# Designing a minibinder against a TraR/DksA zinc finger protein

The target is a TraR/DksA C4-type zinc finger protein from Actinomycetota.

Target sequence: MTPAAEDIATSLEDKRVKLEAELALMSAPPESAGGISFGKRVGEGTSMAIERIEQVALHDDMQVLLKDVERALAKLDEGTYGECDVCGAEIPPERLEILPWAVLCVRDAAKK

Starting binder: QSLAEMVRKVLKMPKEFKEIAKEYGLDFLVRAVEIALNPKYDEEKRFEKLSRIAGMFPKQFRFVIRKLNQ

The two are predicted to dock like this:
Amino acid sequence: MTPAAEDIATSLEDKRVKLEAELALMSAPPESAGGISFGKRVGEGTSMAIERIEQVALHDDMQVLLKDVERALAKLDEGTYGECDVCGAEIPPERLEILPWAVLCVRDAAKK
Amino acid sequence: QSLAEMVRKVLKMPKEFKEIAKEYGLDFLVRAVEIALNPKYDEEKRFEKLSRIAGMFPKQFRFVIRKLNQ
């Protein structure tokens, strides 16, 4: 692996660790880090359900990002980093600068 | 520009921040910001949530702020 690829891998590994930590925090019970709350009142579930839906959506986004980071790390090992996983075209360098975990070119990313 | 200054900028101009983020394909950042700015949160809570987002994606957050300042 080249020195530039080692710098990218180090950055992606740091991002992976941060995403994993954030996902673990999102999975913790909101009232307590050390336990599950009993005795939740009937009627308060609507507000907590709305907040829970928002948290699930963010959690899903972070999981997708984590998968992309892991795939980008694998591509560094394979020697395919910077190539679109769908069409094989070069991912623009400026896209990789802002999204180092990008695994799709702009066209294929837009189809999602 | 400090993290706190960037977060205060988002609080002042959230629509513009989201428009720029979307223009550059940072949709994950748009969603995270929208959740943090939910009207049910007070200003202290919004600041806290945005600061976490900025800390998780500092390069992307700074990039959008730089565009917003132009």

All structures and binding effects here are model predictions, so experiments might show something different.

## Trial 1

Problem: Binder Arg31 forms a salt bridge with target Asp61 and touches Ala57, while binder Phe57 rests against target Met62, Leu65 and Trp101. What does R31Q+F57E do?

Solution: It is expected to hurt badly, leaving no reliable binding pose. Losing a charge pair and putting a carboxylate on a hydrophobic patch could both contribute. The starting design remains the baseline.

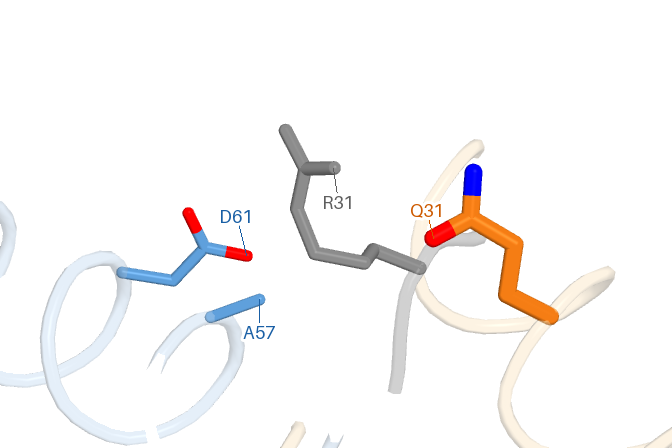
R31Q overlaid on the baseline pose near Ala57 and Asp61, with the old side chain gray, the new one orange and target residues blue. Only one of the repeated predictions is pictured each time, with dashes for its possible hydrogen bonds; only those that persist from model to model count as bonds in the text.

## Trial 2

Problem: Binder Phe28 shares target Leu65 and Trp101 with Phe57, and binder Lys40 pairs with target Glu54. How does F28G+R31S+K40I+F57Y fare?

Solution: The substitutions are predicted to destabilize the complex severely. Stripping away a ring and positive charges together probably removes too many anchors.

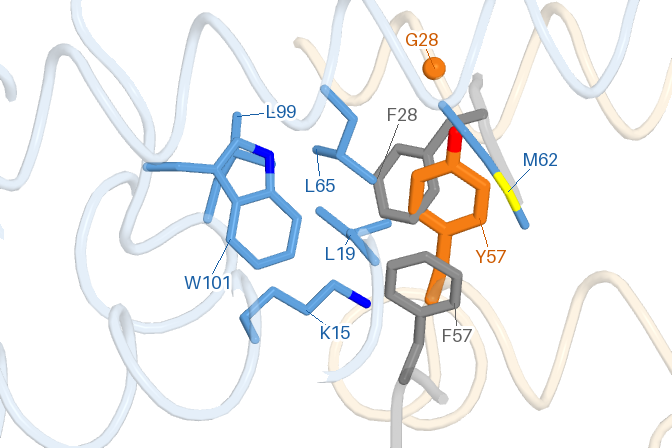
F57Y and F28G near target Met62, Leu65 and Trp101.

## Trial 3

Problem: F28Y+N38D+Q60M+F63Y alters binder Phe28, Asn38 (hydrogen-bonded to target Glu54), Gln60 (bonded to the backbone of target Ile98) and Phe63 (against Ile98). What follows?

Solution: Affinity is expected to fall, and the pose is uncertain. Aspartate may repel Glu54, and methionine cannot donate glutamine's hydrogen bond.

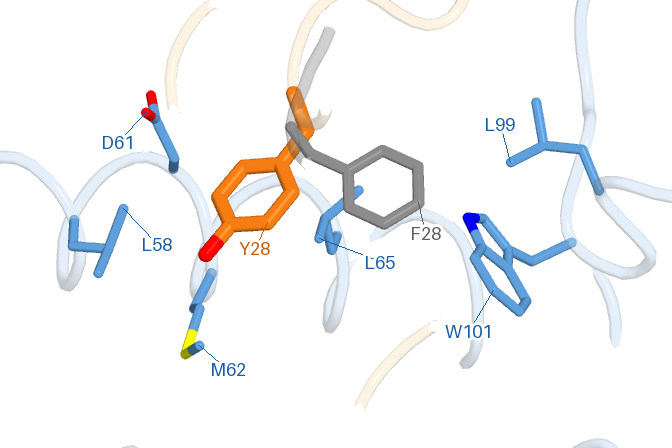
F28Y near target Leu65, Leu99 and Trp101.

## Trial 4

Problem: Binder Gly25 grazes target Leu99. Binder Met56 lies against target Glu22 and Met62, its backbone bonded to Lys15. What about G25Y+M56L?

Solution: The pair is predicted to stabilize the complex and becomes the baseline. Tyr25 reaches target Val106, and Leu56 keeps methionine's contacts. Binder Phe57 also gains target Leu19, and binder Gln60 gains target Trp101. Extra hydrophobic burial may explain the gain, though neither substitution is tested alone.

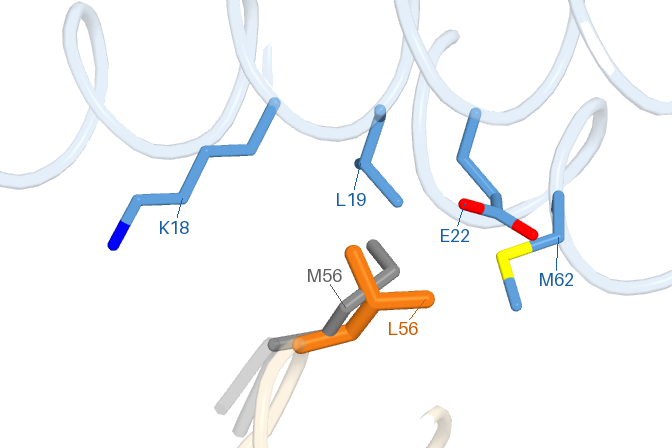
M56L near target Glu22 and Met62.

## Trial 5

Problem: In this baseline, binder Tyr41 hydrogen-bonds to target Glu54, and binder Arg52 pairs with target Glu22. What happens with F28D+Y41F+R52L+Q60E?

Solution: A steep drop in affinity is expected. The polar links from positions 41 and 52 become impossible, and new acids probably sit poorly beside target Trp101.

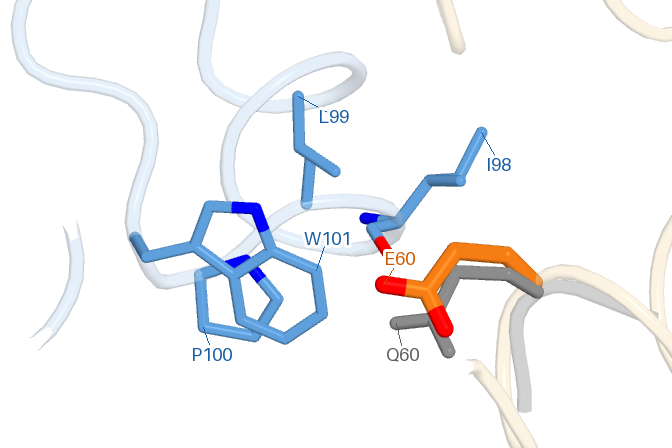
Q60E near target Ile98 and Trp101.

## Trial 6

Problem: Y25F+R31E+L56V+F63L changes the binder residues facing target Val106, Asp61, Met62 and Ile98, respectively. Does it help or hurt?

Solution: It is expected to hurt greatly, and no dependable pose emerges. Glu31 would confront Asp61 with a like charge, while the smaller side chains may loosen the packing.

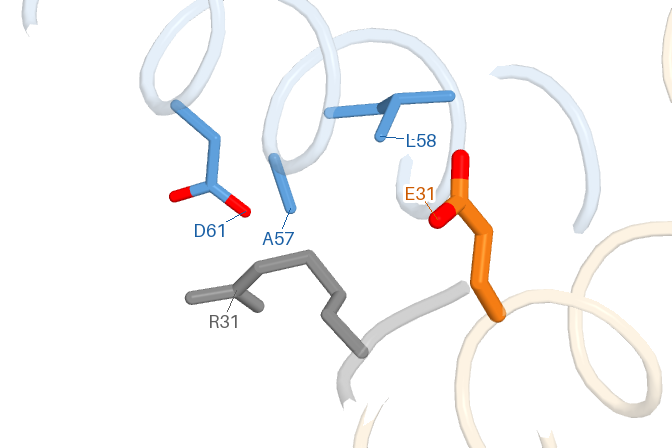
R31E overlaid on the baseline pose near target Asp61.

## Trial 7

Problem: Binder Lys40 now leans on target Ile50, and binder Phe57 on target Leu19, Met62, Leu65 and Trp101. What is the effect of K40W+F57Q?

Solution: Strong destabilization is predicted. A polar amide is probably a poor replacement for the ring, although the bulky tryptophan may share the blame.

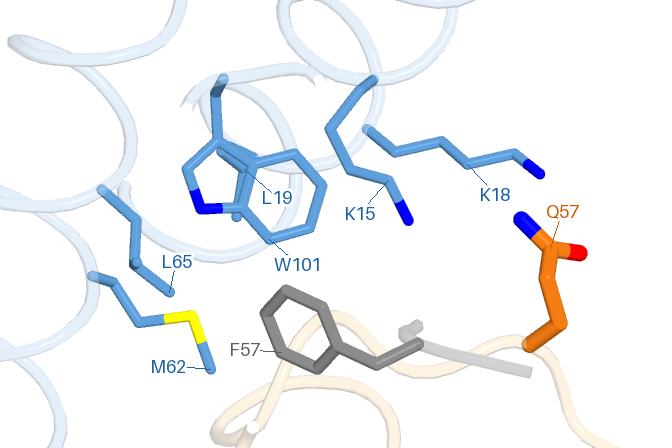
F57Q overlaid on the baseline pose near target Met62, Leu65 and Trp101.

## Trial 8

Problem: Binder Ile53 sits against target Leu58. What does I53T do?

Solution: This substitution is expected to reduce affinity. Thr53 makes no lasting contact with the target, probably because it is too short and polar to cover the leucine.

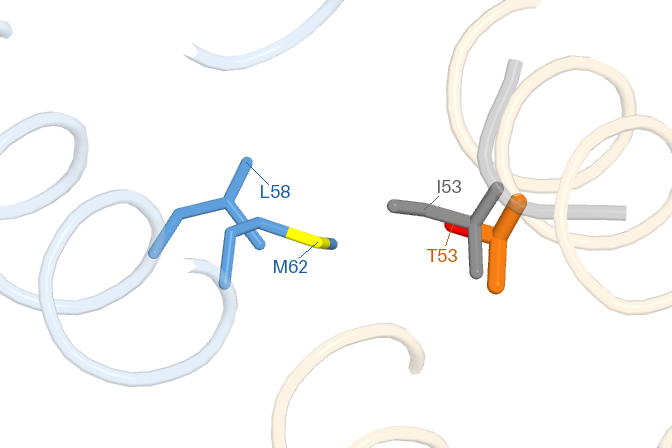
I53T near target Leu58 and Met62.

## Trial 9

Problem: Binder Gln60 bonds to the backbone of target Ile98 and nestles against Ile98 and Trp101. How does Q60W compare?

Solution: It is predicted to destabilize the complex sharply, leaving the binder's placement unresolved. A rigid ring probably cannot reproduce the way glutamine's slender, flexible side chain brings an amide to that backbone.

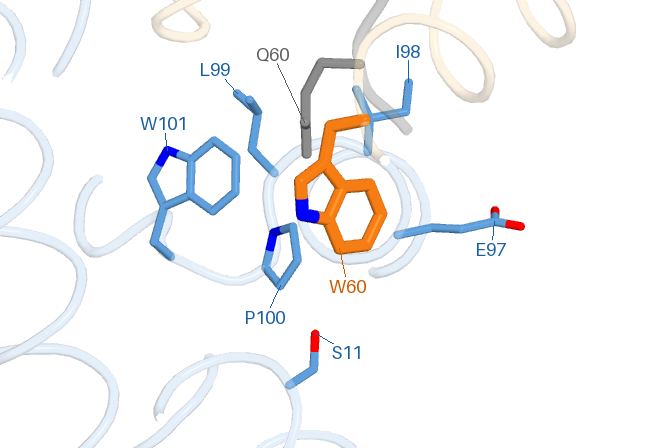
Q60W near target Ile98, Leu99 and Trp101.

## Trial 10

Problem: Y41N+R52Y+F57D+Q60I replaces the binder's partners for target Glu54, Glu22, Leu65 and Ile98, respectively. What results?

Solution: The set is expected to hurt severely. It likely sacrifices polar links and hydrophobic packing at once, so no single cause stands out.

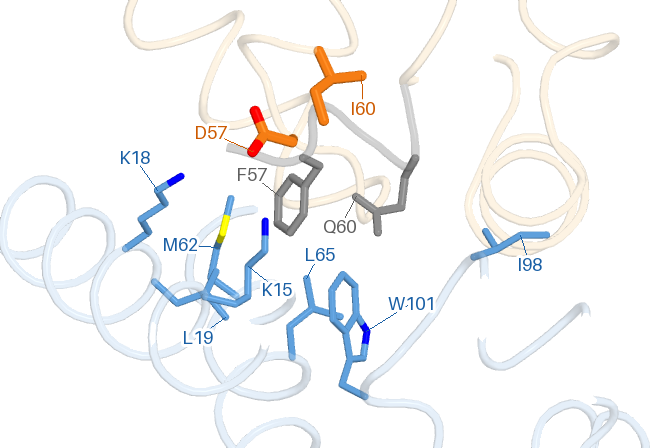
F57D and Q60I overlaid on the baseline pose near target Leu65, Ile98 and Trp101.

## Trial 11

Problem: Binder Arg52 forms a salt bridge with target Glu22. What happens with R52N alone?

Solution: Lower affinity is expected. Asn52 has no consistent target partner, which suggests that this position needs arginine's reach, its charge or both.

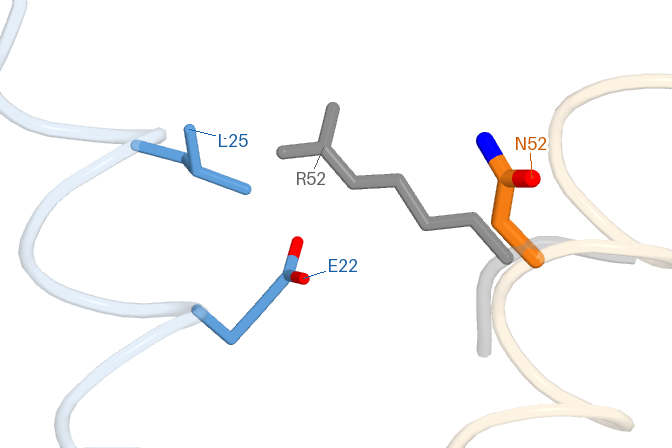
R52N near target Glu22 and Leu25.

## Trial 12

Problem: Binder Tyr24 only brushes target Arg95 and Ile98. How does Y24M+N38Q+R52M+F57Y fare, given that it also alters the contacts with target Glu54, Glu22 and Leu65?

Solution: The complex is predicted to be far less stable. Losing the Glu22 salt bridge plausibly contributes, but the other substitutions cannot be judged separately.

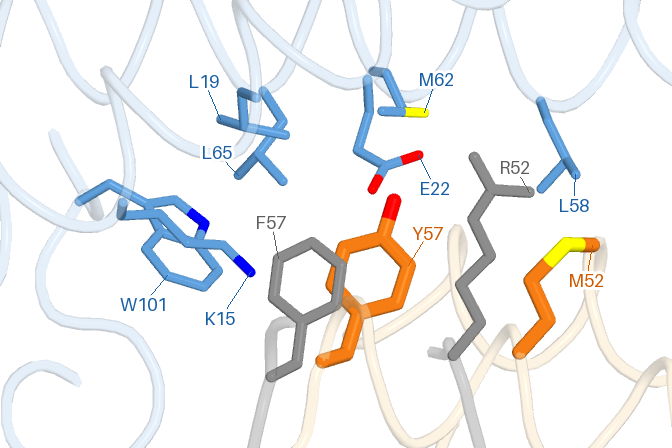
F57Y and R52M near target Glu22, Met62 and Leu65.

## Trial 13

Problem: R31K+Q60K puts lysines where the binder meets target Asp61 and the Ile98 backbone. What is the outcome?

Solution: Affinity is expected to drop greatly, with no trustworthy pose. Lys31 keeps the charge but lacks arginine's broad bonding group, and Lys60 may bring an unpaired charge into nonpolar surroundings. Either could be responsible.

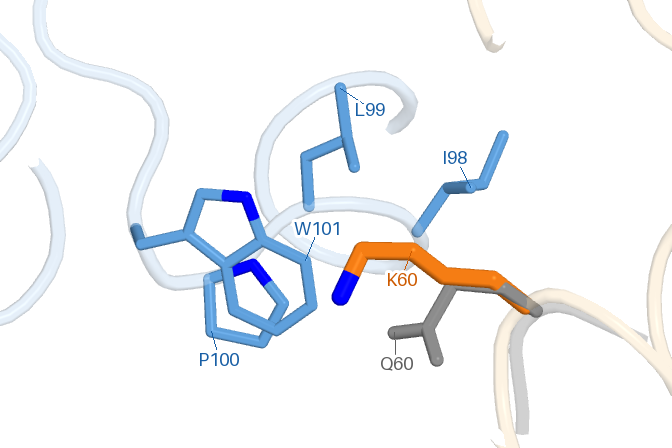
Q60K overlaid on the baseline pose near target Ile98 and Trp101.

## Trial 14

Problem: Binder Phe57 covers target Leu19, Met62, Leu65 and Trp101. What does F57N do by itself?

Solution: It is expected to hurt badly, and the binder finds no convincing position. This patch appears to need a large nonpolar side chain, consistent with the losses in every variant carrying a more polar residue here.

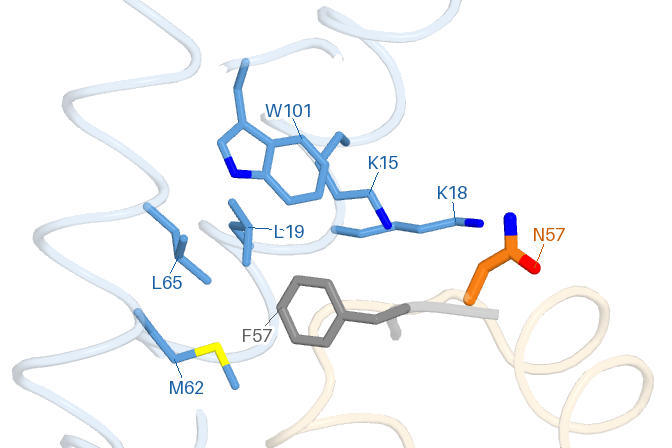
F57N overlaid on the baseline pose near target Leu19, Met62, Leu65 and Trp101.

## Trial 15

Problem: Binder Tyr24 makes only glancing contact with target Arg95 and Ile98. How does Y24D fare?

Solution: Severe destabilization is predicted. Such light contacts do not explain it, but the ring may support the binder's own fold.

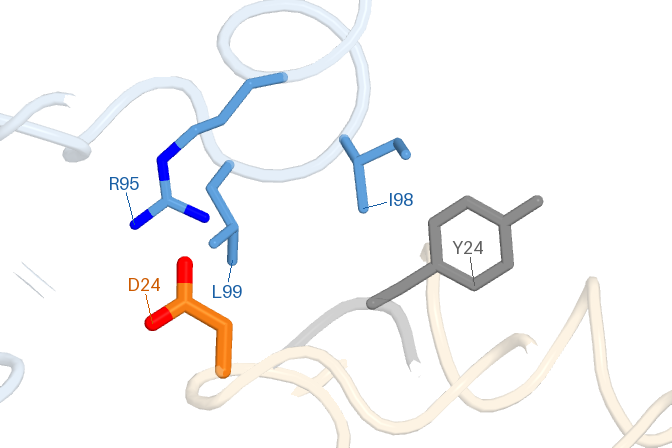
Y24D overlaid on the baseline pose near target Arg95 and Ile98.

## Trial 16

Problem: Binder Lys15 and Ala32 have no regular target partners. Binder Leu26 touches target Ile98 and Leu99, and binder Ile35 touches target Glu54. What about K15E+L26I+A32N+I35L?

Solution: The combination is expected to enhance affinity and becomes the baseline. Asn32 hydrogen-bonds to target Asp61, Ile26 keeps only Ile98, Leu35 stays on Glu54, and Glu15 still has no partner.

Elsewhere, binder Tyr41 gains target Ile50, and binder Lys45 and Lys49 reach target Glu51. Binder Asn38 loses its bond to Glu54, and Phe57 leaves target Leu19. The new bond and wider coverage may outweigh these losses, though no substitution can be credited individually.

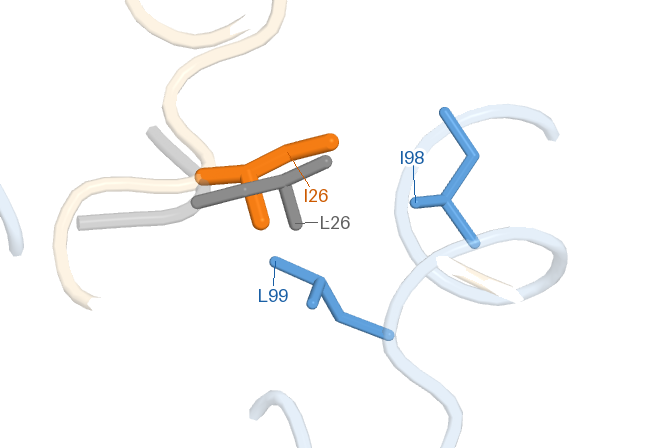
L26I near target Ile98 and Leu99.

## Trial 17

Problem: Binder Arg52 now hydrogen-bonds to target Gln55, and binder Leu56 lies against target Glu22, Leu58 and Met62. What does Y25F+R52L+L56R+Q60R do, with the Val106 and Ile98 contacts also in play?

Solution: It is expected to hurt greatly. Leu52 cannot make that hydrogen bond, and bulky charged arginines may disrupt packing at positions 56 and 60.

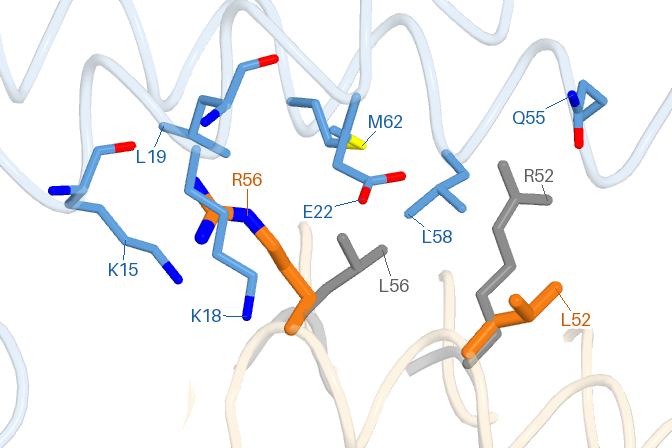
L56R and R52L overlaid on the baseline pose near target Glu22, Gln55 and Met62.

## Trial 18

Problem: Y25F+F28V+G55W+F57D changes the binder rings on target Val106, Trp101 and Leu65, plus binder Gly55, whose backbone bonds to target Lys18. What follows?

Solution: A large loss of affinity is expected, with no settled pose. Removing both phenylalanines probably uncovers the hydrophobic patch, and tryptophan may not fit where glycine sits.

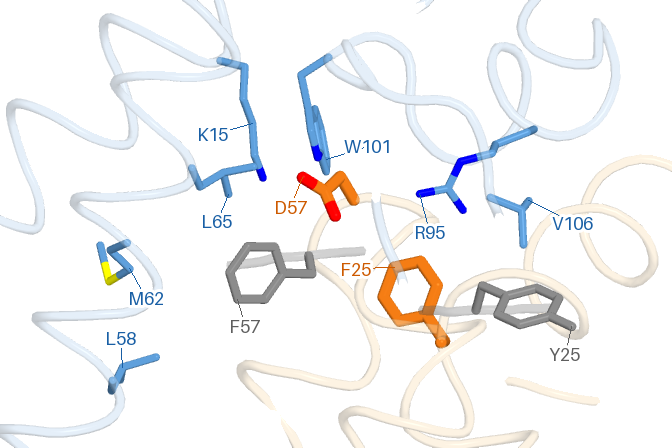
F57D and Y25F overlaid on the baseline pose near target Leu65, Trp101 and Val106.

## Trial 19

Problem: Binder Asp42 lies in a loop without a persistent target contact. What does D42S do?

Solution: It is predicted to stabilize the complex and is carried forward. Ser42 has no lasting partner either, so contacts do not explain the gain. Removing a negative charge might ease repulsion from target Glu51 and Glu54.

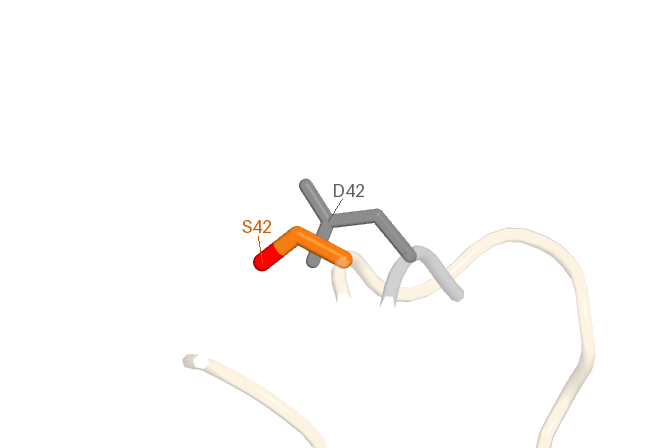
D42S, with no target residue close enough to be drawn.

## What this target wants

The best design carries G25Y+M56L, K15E+L26I+A32N+I35L and D42S. It is predicted to form a far more stable complex than the starting binder, with a confidently modelled interface.

Final binder: QSLAEMVRKVLKMPEEFKEIAKEYYIDFLVRNVELALNPKYSEEKRFEKLSRIAGLFPKQFRFVIRKLNQ

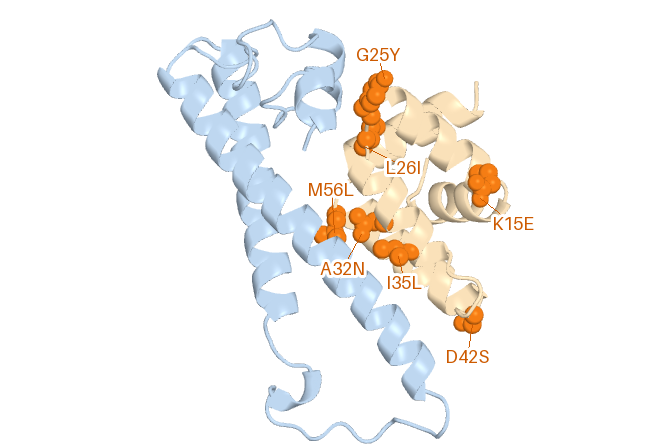
The final complex, with the target pale blue, the binder pale orange and side chains that differ from the start as orange spheres.

The predictions favor hydrophobic cover for the target's nonpolar surface. Binder Phe28 and Phe57 share target Leu65, with Phe28 also on Leu99 and Trp101. Binder Leu56 covers target Leu58 and Met62, binder Ile26 and Phe63 meet target Ile98, and binder Tyr25 reaches target Val106.

The target's acids favor positive charges and hydrogen-bond donors: binder Arg31 and Asn32 for Asp61, Arg52 for Glu22, Lys45 and Lys49 for Glu51, and Lys49 and Tyr41 for Glu54. Glutamine suits binder position 60, where it bonds to the Ile98 backbone.

Single substitutions give the clearest evidence on what to avoid. The predictions disfavor small polar residues at binder positions 53 and 57, a short neutral one at 52, a bulky ring at 60, and aspartate in place of Tyr24, however light that tyrosine's contacts look.